Engineer: A tryptophan sits among small residues and acidic side chains at this site on a flavodoxin domain-containing protein from a Candidatus Dojkabacteria bacterium. The starting design is an 86-residue minibinder.

Target: MKKVLITYASLTGNTQFIATEIYDELVKNSDWDIIIKPINEFADAKELGKFDYIIIGASTWGDGDVAPGTEDIFEYIFNSDTDLSKTYLSYFGLGDKKYNEYNTAIVYIEEKITKNLDGKRIGKILQIDGYPNSENINIAVNWASENIELFNKKNT

Starting binder: SEEEARRILRELADELERLAKESGNPEVIRLAEQLASVVRKSKDRQNKADRAAVKELVRQLLPLVKNYPKVKNTVIQIYIVFLGAQ

In silico complex, binder last:
């Protein structure tokens, strides 16, 4: 049985909402062991290495920053000795195209996990423009469904 | 506009200090006064030193105010108006 984590860095609930919609879709369409948990609730970064697949979401704040209040947990994770070389990951971000730093937080997170922890990305980094309206929810759910099929092909 | 944003920020700074005092937490009160001072004195939201100061004060405040939702929400609104959020 595959172990799947959906996790997020969310302060005002928008990223959490998208993560929850993805979670609901995956639970309906798989028999996997799926959990959803905010990133700041992990006390030990080695817990991340126990998952076969991780979907991680984050919005971009300020000057390309992660959500306020999540800075220290990301720095801890990126500098940990956690081994993600057997874990596949997909990344989604929320941003606003009117800002110079459009979705840079999730791109930075992907870079650090890939380079520091040897995580293996599946699919493109999804960059959502705006809030979680019905169109953006459908985009995220369809993206997640495509990535799951890619993950299944790699692990059959 | 910059003028509209600074007016909103002054109102948020006043509200932050009022709500922080109601919390009765000395560290929350002290940090709230520092954040309000930066916000009131800033002439330009694009000033790099002011942006860094706001980020650092919000980083210190947020863990302390998780049980004070009105203070927390005011701190978040200051961040959004001063720095932006997506």
């Amino acid at each position: 049985m595959k172990k799947v984590l959906i996790t997020y860095a969310s302060l005002t609930g928008n990223t959490q909402f998208i993560a929850t919609e993805i979670y609901d879709e995956l639970v309906k369409n798989s028999d996997w062991d799926i959990i959803i948990k905010p990133i700041n609730e992990f006390a030990d970064a080695k817990e991340l290495g126990k998952f076969d697949y991780i979907i991680i979401g984050a919005s971009t704040w300020g000057d390309g920053d992660v959500a306020p209040g999540t800075e220290d947990i990301f720095e801890y994770i990126f500098n940990s000795d956690t081994d993600l070389s057997k874990t596949y990951l997909s990344y989604f971000g929320l941003g606003d195209k009117k800002y110079n730093e459009y979705n840079t937080a999730i791109v930075y997170i992907e870079e650090k996990i890939t380079k520091n922890l040897d995580g293996k990305r599946i699919g493109k980094i999804l960059q959502i423009d705006g809030y979680p309206n019905s169109e953006n929810i459908n985009i995220a759910v369809n993206w997640a469904s495509e990535n799951i099929e890619l993950f299944n092909k790699k692990n059959t | 506009s910059e003028e509209e944003a600074r007016r909103i920020l002054r109102e948020l700074a006043d509200e932050l200090e009022r709500l922080a005092k109601e919390s009765g937490n000395p560290e929350v009160i002290r940090l709230a006064e520092q954040l309000a001072s930066v916000v009131r004195k800033s002439k330009d939201r694009q000033n790099k030193a002011d942006r860094a100061a706001v980020k650092e004060l919000v980083r210190q405040l947020l863990p302390l105010v998780k049980n004070y939702p009105k203070v927390k929400n005011t701190v978040i609104q200051i961040y959004i108006v001063f720095l932006g959020a997506q």

Analyst: That tryptophan is the target's W61, and the binder approaches the site with helices 3 and 4 and its C-terminal tail. All structures and outcomes here are predictions, with no measured affinity behind them. Each candidate is compared with the parent, the best design so far.

Engineer: What does R51H/L62S do in helix 3?

Analyst: Predicted binding is sharply reduced. In the parent, R51 forms a salt bridge with target D63 and L62 rests on target P68. Histidine is shorter and mostly neutral, and serine offers little nonpolar surface, so both contacts may suffer. No reliable pose emerges.

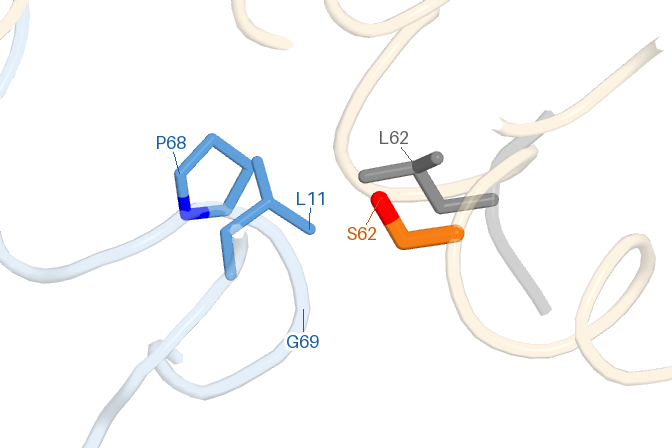
L62S beside target L11, P68 and G69, with the old side chain gray, the new one orange and target residues blue. The close-ups each come from a single predicted structure, whose polar contacts are dashed; the discussion ignores those that don't recur across predictions.

Engineer: And K55N/Y79I, in helices 3 and 4?

Analyst: The pair is predicted to be very damaging. Binder K55 pairs with target D63 and D65, while Y79 lies against target W61, G62 and P68. The candidate's placement is uncertain, but asparagine lacks the charge and isoleucine lacks the broad ring.

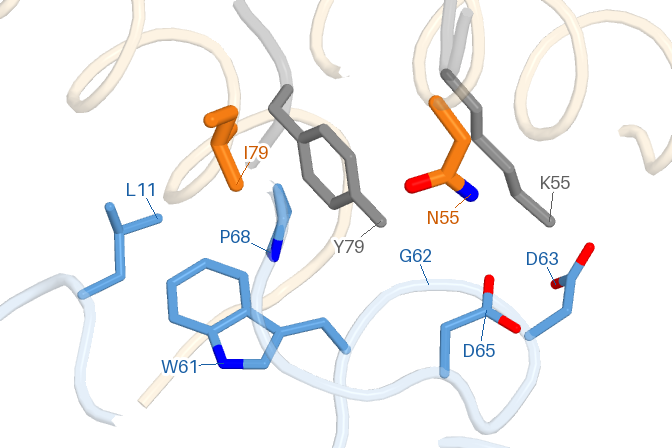
Y79I and K55N near target W61, G62, D63, D65 and P68.

Engineer: How does K72A/Y79D fare in helix 4?

Analyst: It is predicted to destabilize the complex severely, leaving no dependable pose. Binder K72 only grazes target L11, so I suspect Y79D more: it would put a negative charge against nonpolar surface, close to the target's own aspartates.

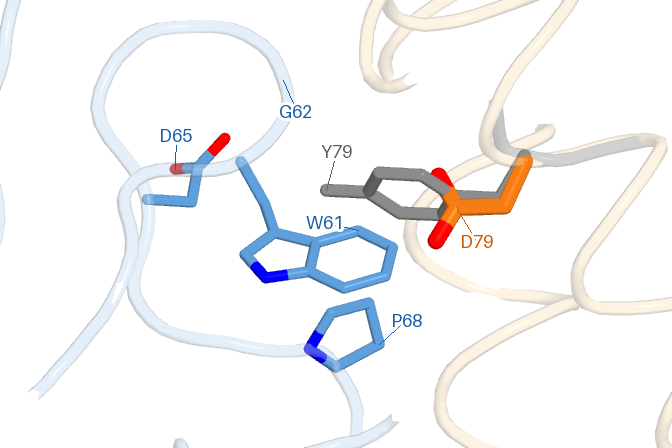
Y79D laid onto the parent's pose, with target W61, G62, D65 and P68.

Engineer: What about R51K/L83F?

Analyst: This is expected to reduce affinity greatly. Lysine keeps the charge but may not reach target D63 as arginine does. Binder L83, in helix 4, just brushes target G62, where a ring could crowd the backbone. Without a trustworthy pose, neither explanation is established.

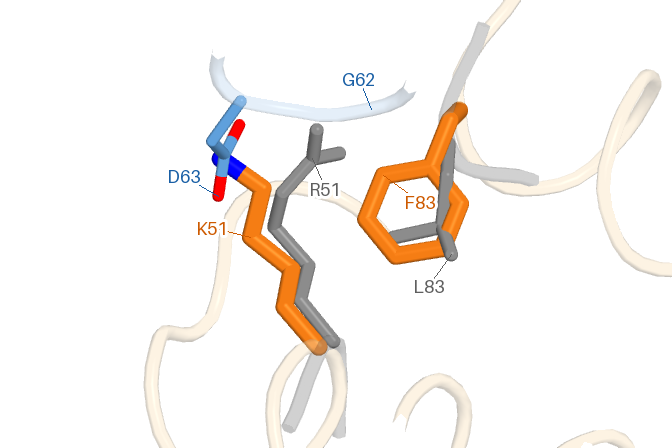
R51K and L83F beside target G62 and D63.

Engineer: What happens with R59S/I80Y?

Analyst: Predicted binding is reduced, and the docking becomes uncertain. Serine cannot replace the salt bridge from R59, in helix 3, to target D72. I80, in helix 4, has only glancing contact with target W61, and tyrosine may be too bulky there.

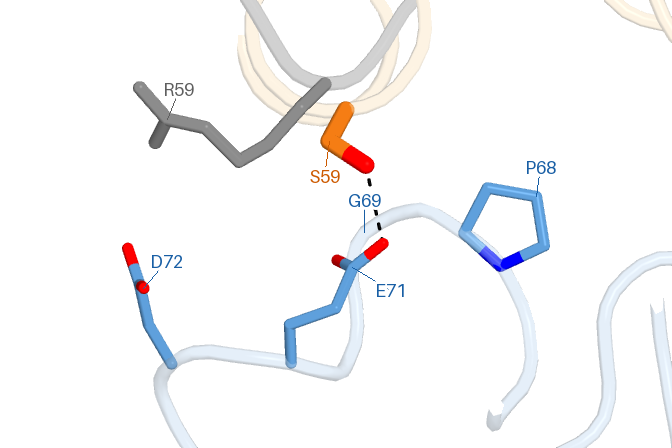
R59S near target P68, G69, E71 and D72.

Engineer: And V58Q/L62R, both in helix 3?

Analyst: The modelled interface deteriorates badly. Binder V58 skims target P68 and L62 packs against it. No clear pose results, but polar and charged groups plausibly make poor partners for a proline ring.

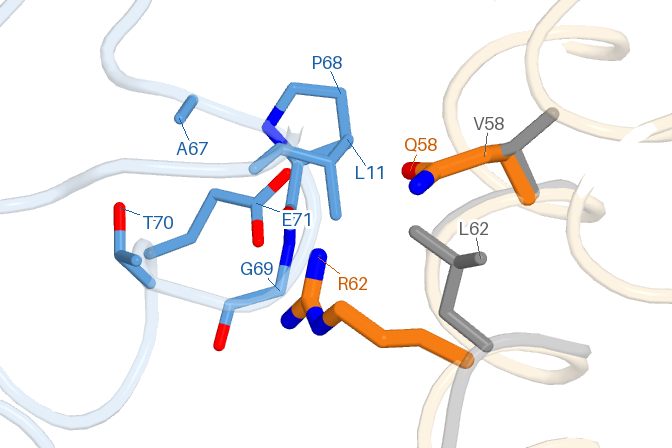
L62R and V58Q laid onto the parent's pose, with target L11, P68, G69 and E71.

Engineer: What comes of R59E/Y79I?

Analyst: It is predicted to be highly damaging, with no credible placement. Glutamate would face target D72 with a like charge, and the binder again loses its ring beside target W61. Either could be responsible.

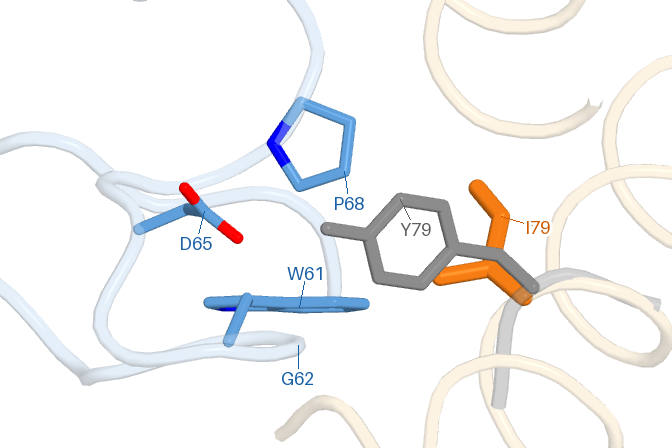
Y79I laid onto the parent's pose, with target W61, G62, D65 and P68.

Engineer: How about K55R/L62F?

Analyst: Predicted binding is improved, and this becomes the parent. Arginine keeps the salt bridges to target D63 and D65, though it packs only on D65. Where leucine meets just target P68, phenylalanine also covers L11 and G69. That wider nonpolar contact is the likelier benefit, although the replacements arrive together.

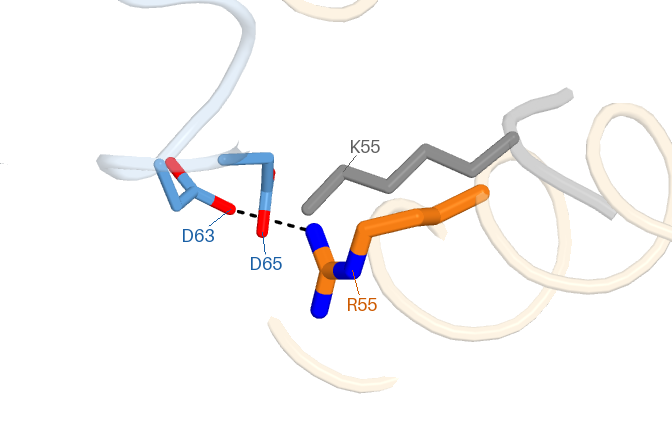
K55R beside target D63 and D65.

Engineer: What does Q46K/A85K do in the binder's loops?

Analyst: It is expected to enhance affinity, and both replacements carry forward. Position 46 has no lasting target contact with either residue. In the tail, K85 retains alanine's packing on target W61 and backbone hydrogen bond to target Y99, and also reaches target T12. Its longer side chain probably helps, and added positive charge may suit this acidic target.

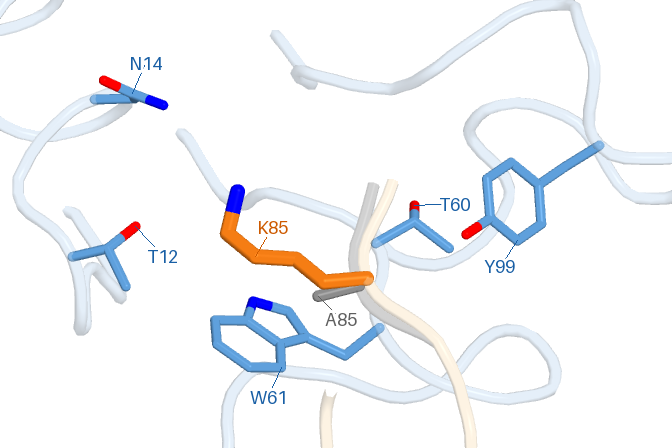
A85K among target T12, N14, T60, W61 and Y99.

Engineer: And R55K/P63K, back in helix 3?

Analyst: The pair is predicted to be advantageous and gives the new parent. The restored K55 packs on target D63 and D65 and keeps its salt bridges to them. Binder P63 makes no steady contact, whereas K63 forms a salt bridge with target D72. Removing proline may also steady the helix, but the contributions aren't separated.

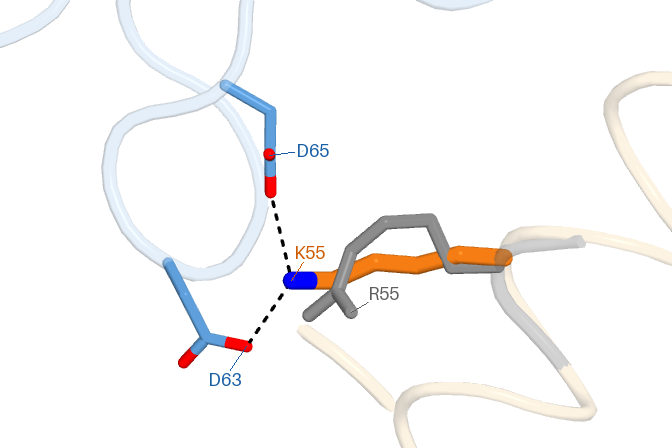
R55K beside target D63 and D65.

Engineer: What is the outcome of K55L/Y79M?

Analyst: Predicted binding is heavily reduced, and no pose is convincing. Leucine cannot pair with target D63 and D65. Methionine is nonpolar but flexible, and may not match tyrosine's flat fit against target W61 and P68.

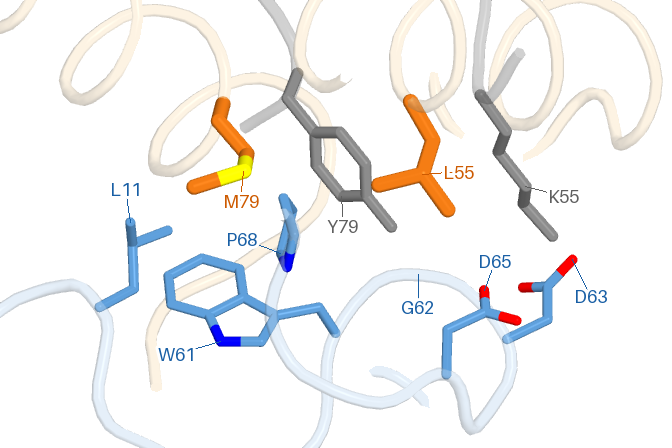
Y79M and K55L near target W61, G62, D63, D65 and P68.

Engineer: And K55I/G84S?

Analyst: This is predicted to destabilize the complex strongly. Isoleucine also removes the charge facing the target's aspartates. In the tail, G84 makes a backbone hydrogen bond with target G62, perhaps in a geometry that serine adopts less easily. The pose is too uncertain to check that.

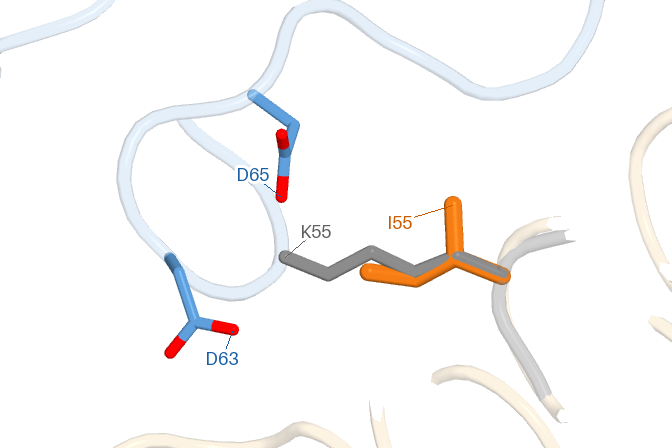
K55I laid onto the parent's pose, with target D63 and D65.

Engineer: How does K41N/K85A compare?

Analyst: The modelled interface deteriorates. Position 41, in helix 2, has no stable target contact before or after. A85 keeps the contacts with target W61 and Y99 but loses T12, and binder R59 gains packing on target E71. This supports a role for K85, though losing positive charge at position 41 could also matter.

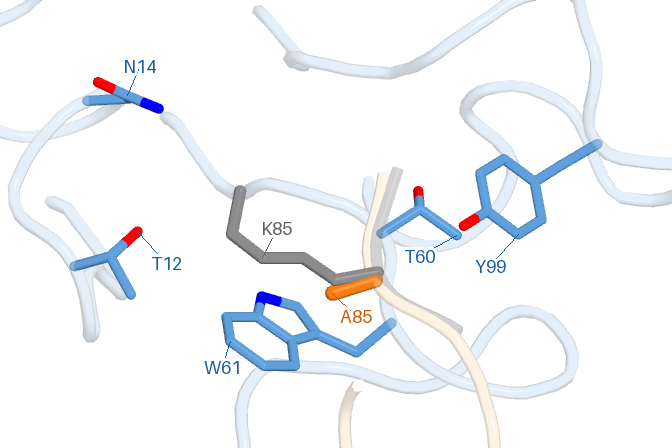
K85A among target T12, N14, T60, W61 and Y99.

Engineer: What about Y79L/K85F?

Analyst: It is expected to reduce affinity substantially, and the binder finds no well-defined placement. Leucine may underfill the space against target W61, G62 and P68, while phenylalanine may fit poorly where lysine bends past target T12 and W61.

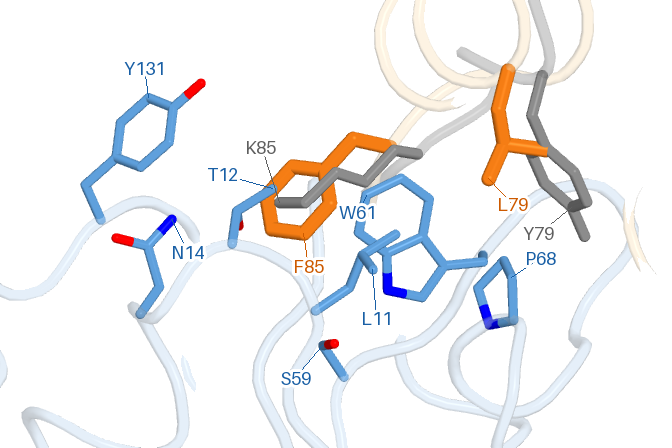
K85F and Y79L near target L11, T12, N14, W61 and P68.

Engineer: And F62L/K85A?

Analyst: Predicted binding is greatly reduced. Leucine keeps target P68 but gives up L11 and G69. Alanine keeps target W61 but loses T12 and the hydrogen bond to Y99. Binder Q86 also loses packing on target Y102 and its hydrogen bond to the N103 backbone, while R59 again picks up target E71. The drop exceeds that of K41N/K85A, which suggests F62 matters.

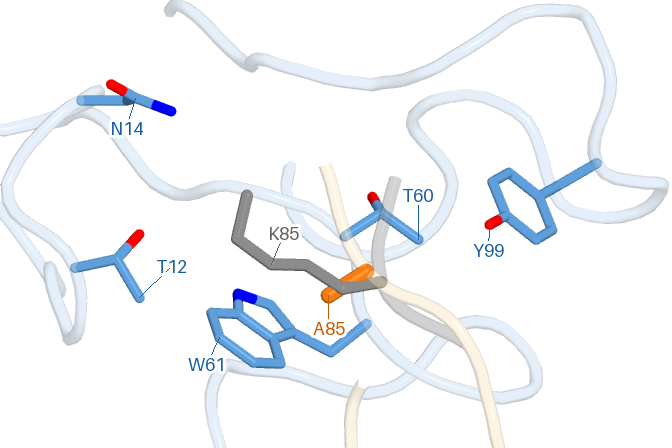
K85A beside target T12, N14, T60, W61 and Y99.

Engineer: Which design comes out best overall?

Analyst: The one carrying Q46K/L62F/P63K/A85K. Its predicted binding is much improved over the start, and its interface is modelled with confidence.

Final binder: SEEEARRILRELADELERLAKESGNPEVIRLAEQLASVVRKSKDRKNKADRAAVKELVRQLFKLVKNYPKVKNTVIQIYIVFLGKQ

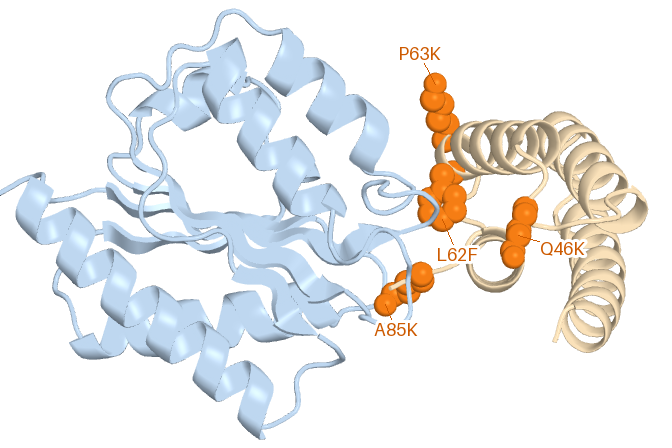
The whole final complex, with the target pale blue, the binder pale orange and side chains that differ from the start as orange spheres.

Engineer: What does this target want from a binder?

Analyst: The predictions favor a nonpolar center flanked by positive charge. Binder F62 spreads a ring across target L11, P68 and G69, and Y79 lies on target W61, G62 and P68, with binder I76 and I80 also packing on the tryptophan. Long basic side chains meet the acids: binder R51 pairs with target D63, K55 with D63 and D65, and R59 and K63 with D72.

In the tail, they favor a glycine at 84 bonding to the target G62 backbone, and a lysine at 85 reaching target T12 and W61. Binder Q86, never replaced, hydrogen-bonds to the backbone of target T60, D96, E101 and N103.

They disfavor smaller or polar residues at binder position 62, nonaromatic residues at 79, and removing or reversing the charges facing the aspartates. Since every candidate pairs replacements, each single-position preference remains an inference.